Changing a minibinder against a LexA DNA-binding domain protein

The starting design is a 94-residue minibinder that lays its second and third helices against the target, a bacterial LexA repressor DNA-binding domain-containing protein. Each effect described here rests on how a prediction model rates the interface, so structures and outcomes alike are computed, not measured.

Target sequence: MDCKNKCGGSKKALTEEQKKVLKAMAGLTDPSPCKDIAAAAGLESKSVSCRLRSLKNKGYVDSPQRCRYMITEAGRSAAADAE

Starting design: SIRATLARGDAYAAALKKAEALPIRTLERILDMHYRSIEYLLDYVAKYDDKEGPPSPELIYIKSRIAEYEDIFVDADEVLKAKRAAAGGANNNN

Modelled complex:
């Protein structure tokens, strides 16, 4: 058994909506409200809000101000790999 | 509870729609409580984001309420910023 697999517990699978959110956020310079991120991504705000929390829990998004979000360096790398 | 949190979120959102009429300290307190409600709901729904299967009608409803609550929070927070700027720019002698 030639094990070159990645370690268990890796969550590399971003959904298409998560990819759209990160790519939209890469183009935003300031922490932005969910509705602005959703508009930039071409998605509805209700589809984006829980994704932002999930991406924050994964370290791809940060929330430096209440109800405002921005991409992290890890998130920028994840968005570039998603292409 | 989720139902109690939604009831509080609705009440805070209603108050925040009238943020222009609120004193700064009152607006600050309501924004804090509203944000706590939002955070609770966000943590709840985020547990289901990576799960397989369609979201329940209850989850869809909660996501819709969160989106509205966040929008109202941001608008009211901008009102607070404007009120603080106005208060800091004019010193009354009284």
């Amino acid at each position: 058994m030639d094990c070159k697999n990645k370690c268990g517990g890796s969550k590399k699978a971003l959904t298409e909506e998560q990819k759209k959110v990160l790519k939209a956020m890469a183009g935003l310079t300031d922490p932005s409200p969910c509705k602005d991120i959703a508009a930039a991504a071409g998605l509805e705000s209700k589809s984006v809000s829980c994704r932002l929390r999930s991406l924050k829990n994964k370290g791809y998004v940060d929330s430096p101000q209440r109800c405002r979000y921005m991409i992290t360096e890890a998130g920028r790398s994840a968005a570039a790999d998603a292409e | 509870s989720i139902r109690a949190t939604l009831a509080r979120g609705d009440a805070y959102a209603a108050a925040l729609k009238k943020a222009e009429a609120l004193p700064i300290r009152t607006l600050e307190r309501i924004l804090d409580m509203h944000y706590r409600s939002i955070e609770y709901l966000l943590d709840y729904v985020a547990k289901y984001d990576d799960k397989e299967g369609p979201p329940s009608p209850e989850l869809i409803y909660i996501k819709s309420r969160i989106a509205e609550y966040e929008d109202i929070f941001v608008d009211a927070d901008e009102v607070l910023k404007a009120k603080r700027a106005a208060a800091g720019g004019a010193n009354n002698n009284n």

Binder Y35 and F73 rest against target loop residues R66 and C67, while binder L42, V45 and A46 cover the target helix bearing S49, C50 and R53. Around them, acidic binder side chains form salt bridges with target arginines and lysines.

What does L to D at position 31 do, where the binder's leucine only grazes target R66? The candidate is predicted to bind better and becomes the working design. D31 makes no lasting contact, so contacts do not explain the gain, though a negative charge may suit this basic surface.

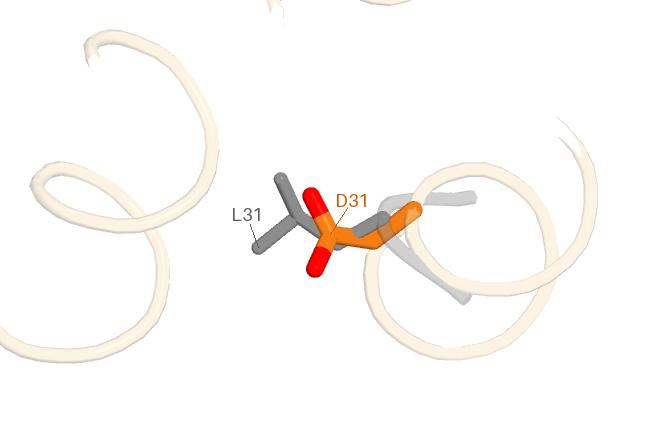
L to D at position 31, with the old side chain gray and the new one orange; target residues, blue in close-ups, are too distant to appear here. Only one of the repeated predictions is pictured each time, with dashes for its possible hydrogen bonds; some don't hold up in repeat predictions, and the text doesn't count them.

What about I to D at position 38, where the isoleucine rests on target C67? The modelled interaction gets much weaker, and I38 stays. The model cannot place this candidate reliably, perhaps because burying a charge beside the cysteine is costly.

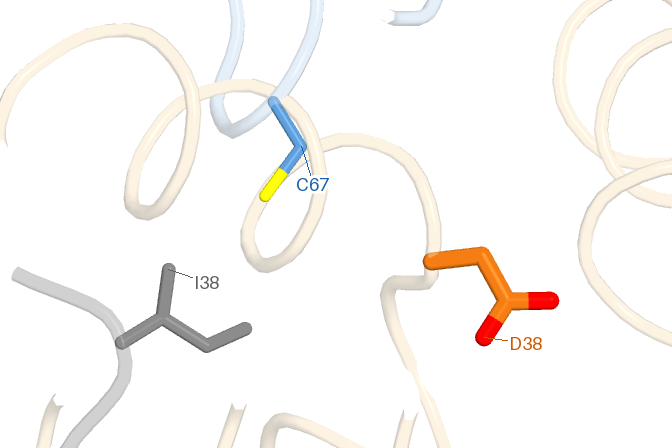
I to D at position 38, overlaid on the working design's pose beside target C67.

How does Y to W at position 35 fare, where the tyrosine lies against target R66 and C67? It is predicted to bind worse and is set aside. Tryptophan touches the same residues, so its bulk or its missing hydroxyl may be responsible.

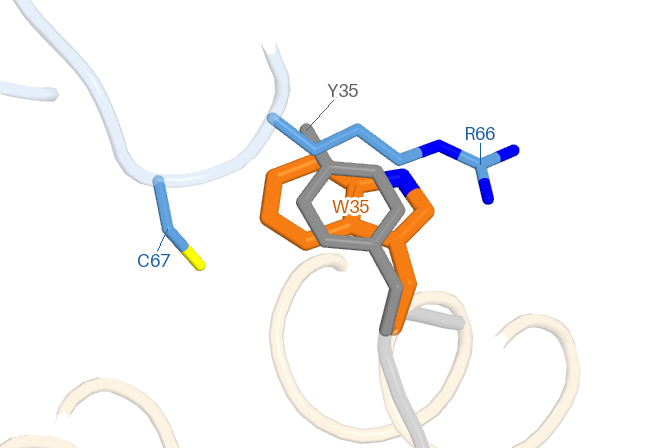
Y to W at position 35, with target R66 and C67.

What follows from F to I at position 73, whose ring meets target R66 and C67 from the third helix? The candidate is far less likely to bind, by the model, and F73 remains. Isoleucine only brushes those residues, and binder V74 leaves target P33, although binder D31 gains a salt bridge to R66. A short, branched side chain probably cannot cover the loop as a ring does.

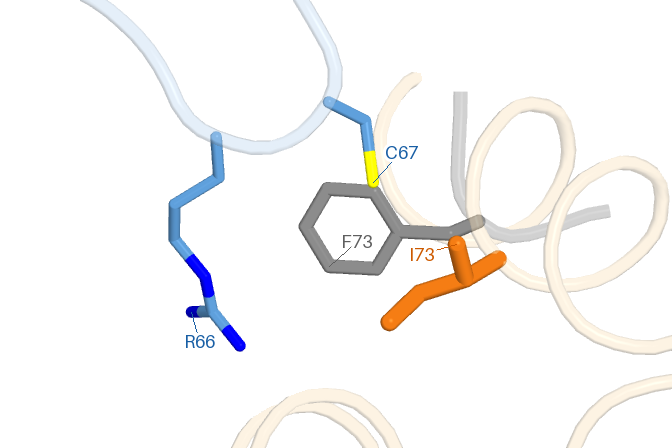
F to I at position 73, with target R66 and C67.

What happens with L to K at position 42, which lies on target S49 and R53, plus A to W at position 67, which lies on target S45 and K46? Predicted binding is much worse, and neither is kept. K42 hydrogen-bonds to target Y69 instead, W67 keeps the alanine's partners, and binder I38 and A46 lose their packing. Either a positive charge near R53 or a bulky ring in a close fit could be the cause.

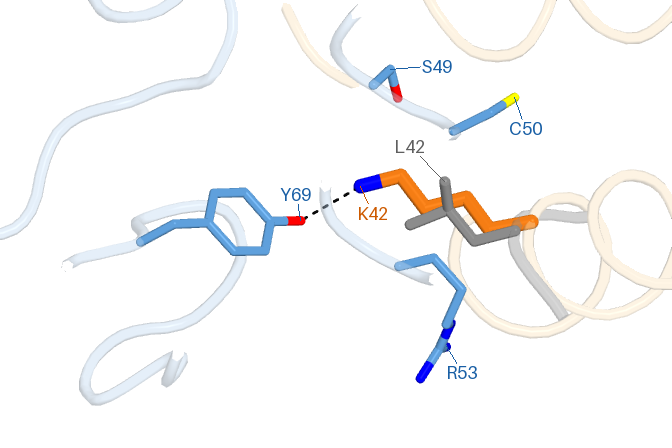
L to K at position 42, with target S49, C50, R53 and Y69.

And E to Q at position 39, where the glutamate now only skims target R53? The modelled interaction is about the same, so E39 stays. Glutamine hydrogen-bonds to R53 and binder D31 pairs with target R66, suggesting that the charge at position 39 is dispensable.

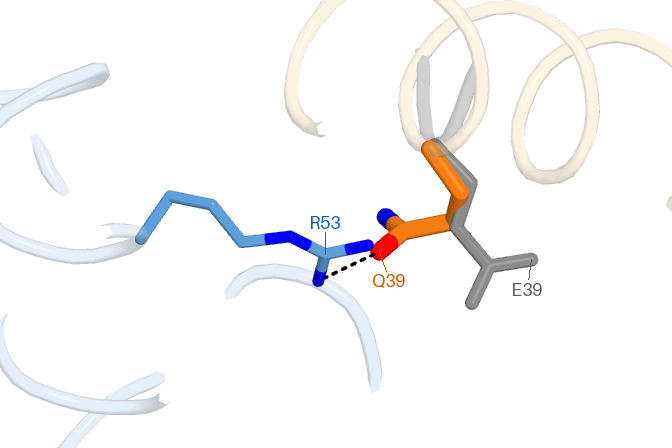
E to Q at position 39, with target R53.

What comes of V to A at position 45, which sits on target C50, together with E to A at position 78, which forms a salt bridge with target R68? The modelled interaction gets stronger, and both changes enter the working design. A45 only grazes C50 and A78 has no stable partner, but binder A46 now reaches target S54. A smaller residue at 45 may let the helix settle closer, though neither change is tested alone.

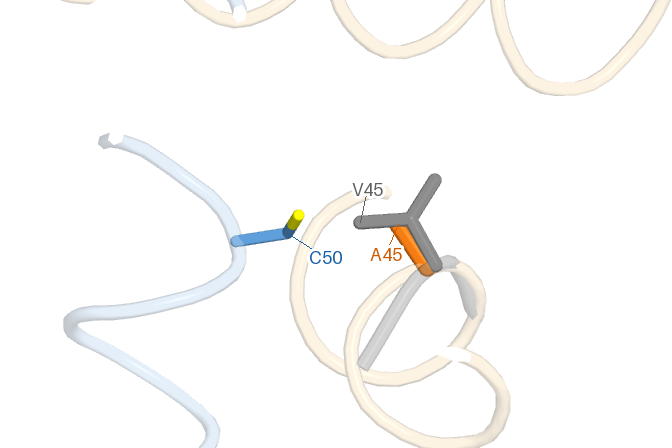
V to A at position 45, with target C50.

How about D to E at position 32, a salt-bridge partner of target R66, with F to W at position 73, which covers target R66 and C67? Predicted binding hardly moves, and neither is adopted. Both new residues keep those contacts, while binder I38 slips off C67 and binder E70 loses its hydrogen bond to target S49. Preserving an acid and a ring appears to be tolerated.

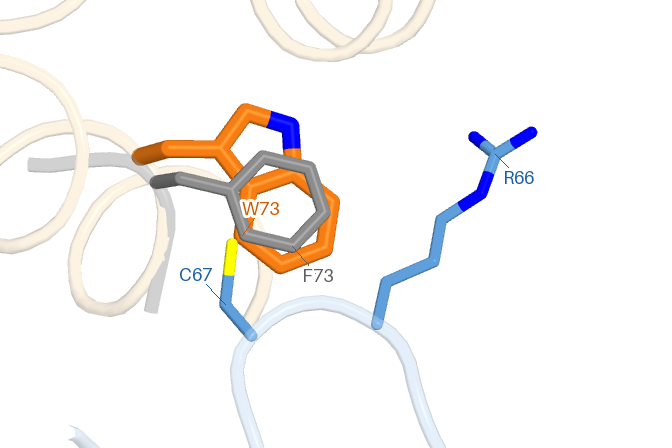
F to W at position 73, with target R66 and C67.

What does F to I at position 73 do in the current working design, where the ring still lies on target R66 and C67? It is again predicted to bind far worse and is dropped. Isoleucine holds only C67, and binder I38 and E70 stop packing there. The repeat suggests that being hydrophobic is not enough at this position.

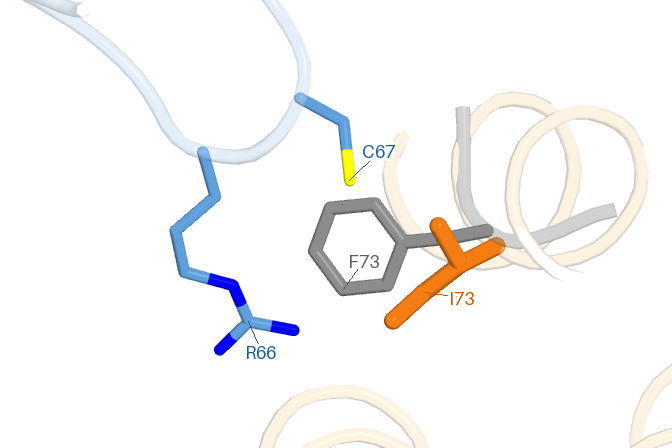
F to I at position 73 in the updated working design, with target R66 and C67.

What about A to Q at position 67, against target S45 and K46, with E to F at position 70, which hydrogen-bonds to target S49 and Y69 and touches C67? The modelled interaction gets far weaker, and both are discarded. Q67 keeps the alanine's neighbors, and F70 rests on S49 and C67 without the hydrogen bonds. Binder D71 also loses its salt bridge to target K35. The lost polar contacts may matter, as may crowding at 67.

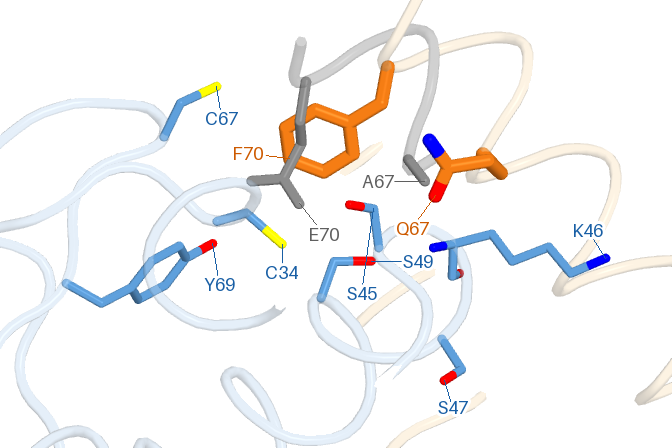
E to F at position 70 and A to Q at position 67, with target residues including S45, K46, S49, C67 and Y69.

How does the binder respond to Y to H at position 35, on target R66 and C67, plus D to E at position 49, which pairs with target R51, hydrogen-bonds to Q18 and touches C50 and S54? It is less likely to bind, by the model, so the working design stands. H35 keeps only R66, and E49 retains the salt bridge but loses Q18. The smaller ring, the longer acid or both may fit less well.

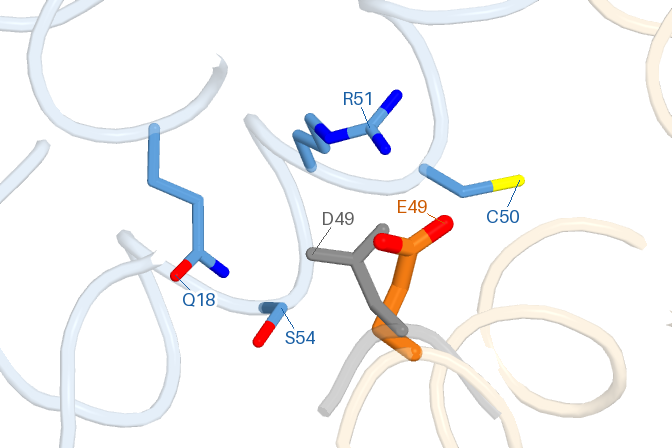
D to E at position 49, with target Q18, C50, R51 and S54.

What results from Y to D at position 35 and I to M at position 38, where both old residues touch target C67 and the tyrosine also meets R66? The candidate is predicted to bind much worse and is not kept. D35 scarcely reaches R66, and M38 finds no lasting partner. Uncovering C67 is a likely reason, and an acid near the arginine does not seem to compensate.

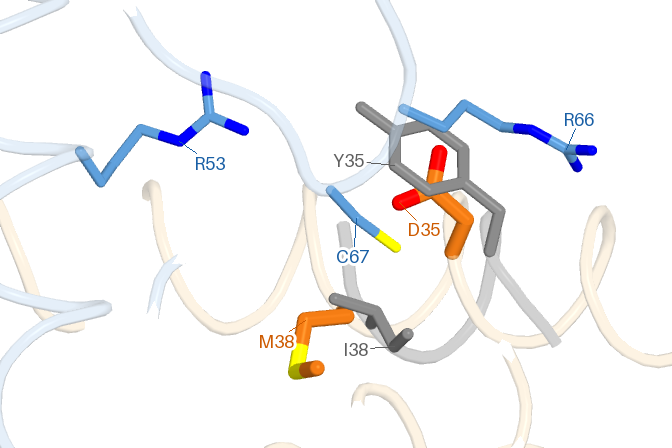
Y to D at position 35 and I to M at position 38, with target R53, R66 and C67.

What about I to V at position 66, in glancing contact with target S49, alongside F to Y at position 73, on target R66 and C67? This candidate is more likely to bind, by the model, and becomes the working design. Both residues keep their contacts, while binder L42 and A45 now press on target C50. A subtle reseating may explain the gain, which cannot be assigned to either change.

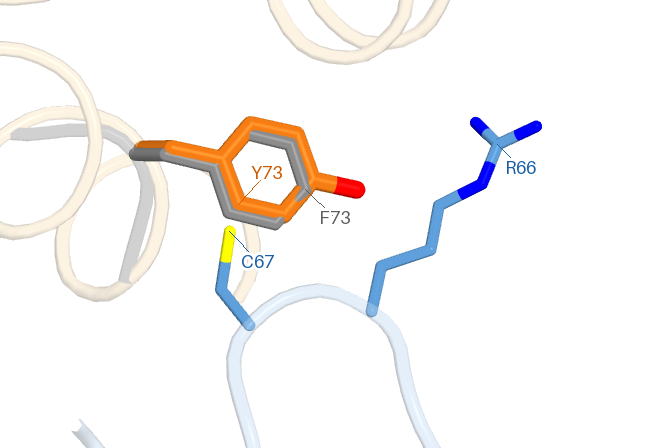
F to Y at position 73, with target R66 and C67.

What happens with D to S at position 50, a loop residue that hydrogen-bonds to target Q18 and pairs with K58, and K to R at position 63, which rests on target C50? The modelled interaction gets weaker, and neither is retained. S50 has no steady partner, R63 stays on C50 but sits near target R51, and binder L42 and A45 leave C50. Both the lost salt bridge and repulsion between the arginines are plausible causes.

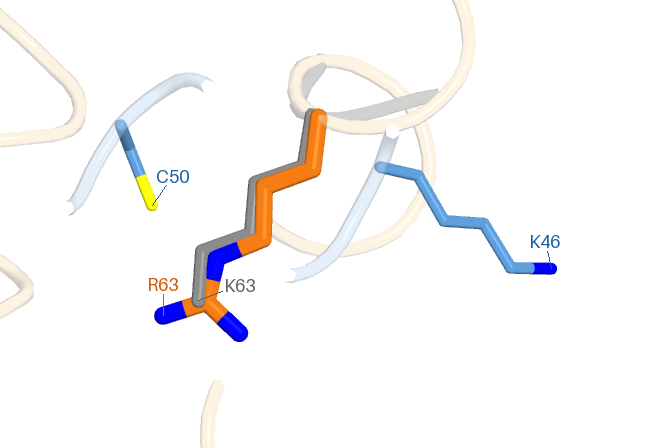
K to R at position 63, with target K46 and C50.

And D to H at position 49, which engages target Q18, R51 and S54, with A to G at position 67, on target S45 and K46? Predicted binding is far worse, and both are dropped. H49 touches and hydrogen-bonds to R51 but lacks the salt bridge and the bond to Q18, while G67 merely brushes target S49. The missing charge may matter, and glycine may also loosen the helix.

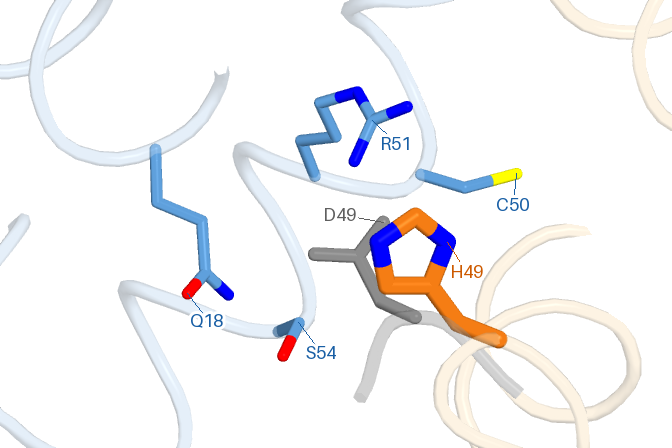
D to H at position 49, with target Q18, C50, R51 and S54.

What does D to L at position 31 do, restoring the original residue where aspartate grazes target R66? The candidate is about as likely to bind, by the model, and D31 stays. Leucine grazes R66 too, and binder I38 loses target C67. The earlier benefit of aspartate seems to depend on the rest of the design.

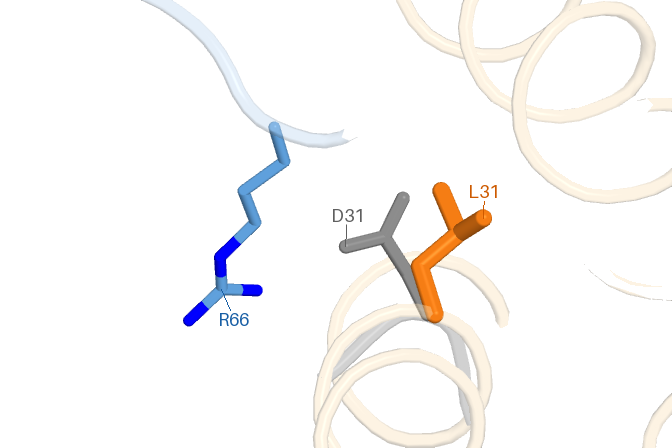
D to L at position 31, with target R66.

How does Y to Q at position 73 fare, where the tyrosine covers target R66 and C67? It is predicted to bind worse, so Y73 remains. Glutamine touches only C67, and binder I38 comes away from it. As with isoleucine, the likely cost is losing a flat ring against the arginine.

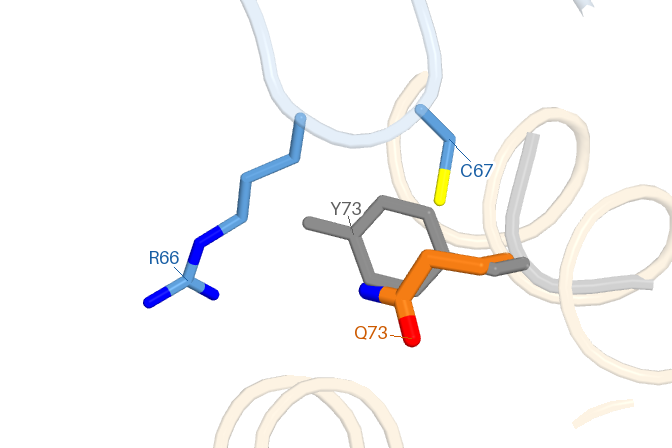
Y to Q at position 73, with target R66 and C67.

The best design overall carries L to D at position 31, V to A at 45, I to V at 66, F to Y at 73 and E to A at 78. It is predicted to bind far better than the starting design, and its interface is modelled with confidence.

Final design: SIRATLARGDAYAAALKKAEALPIRTLERIDDMHYRSIEYLLDYAAKYDDKEGPPSPELIYIKSRVAEYEDIYVDADAVLKAKRAAAGGANNNN

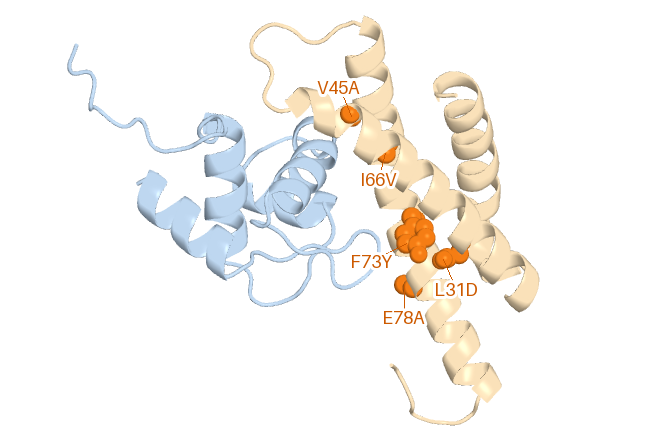
The final complex, with the target pale blue, the binder pale orange and the side chains that differ from the start as orange spheres.

What, then, does this target want from a binder? The predictions favor covering its R66 and C67 loop with binder Y35, a nonpolar I38 and an aromatic ring at 73. Tyrosine is preferred to tryptophan at 35, whereas phenylalanine, tyrosine and tryptophan all appear acceptable at 73. Along the target helix from S45 to S54, they favor leucine at binder position 42 and small alanines at 45, 46 and 67, though that evidence comes from paired changes and, for 46, contacts alone.

Around this core, the favored design matches the target's positive charges with acids: binder D32 with target R66, D43 with R53, D49 with R51 and D50 with K58. Binder E70 adds hydrogen bonds to target S49 and Y69. Not every acid is needed, since those at binder positions 39 and 78 appear expendable. The predictions argue most directly against aspartate at 38 and losing the ring at 73. Paired changes also caution against lysine at 42, a large residue or glycine at 67, and replacing the acids at 49, 50 and 70.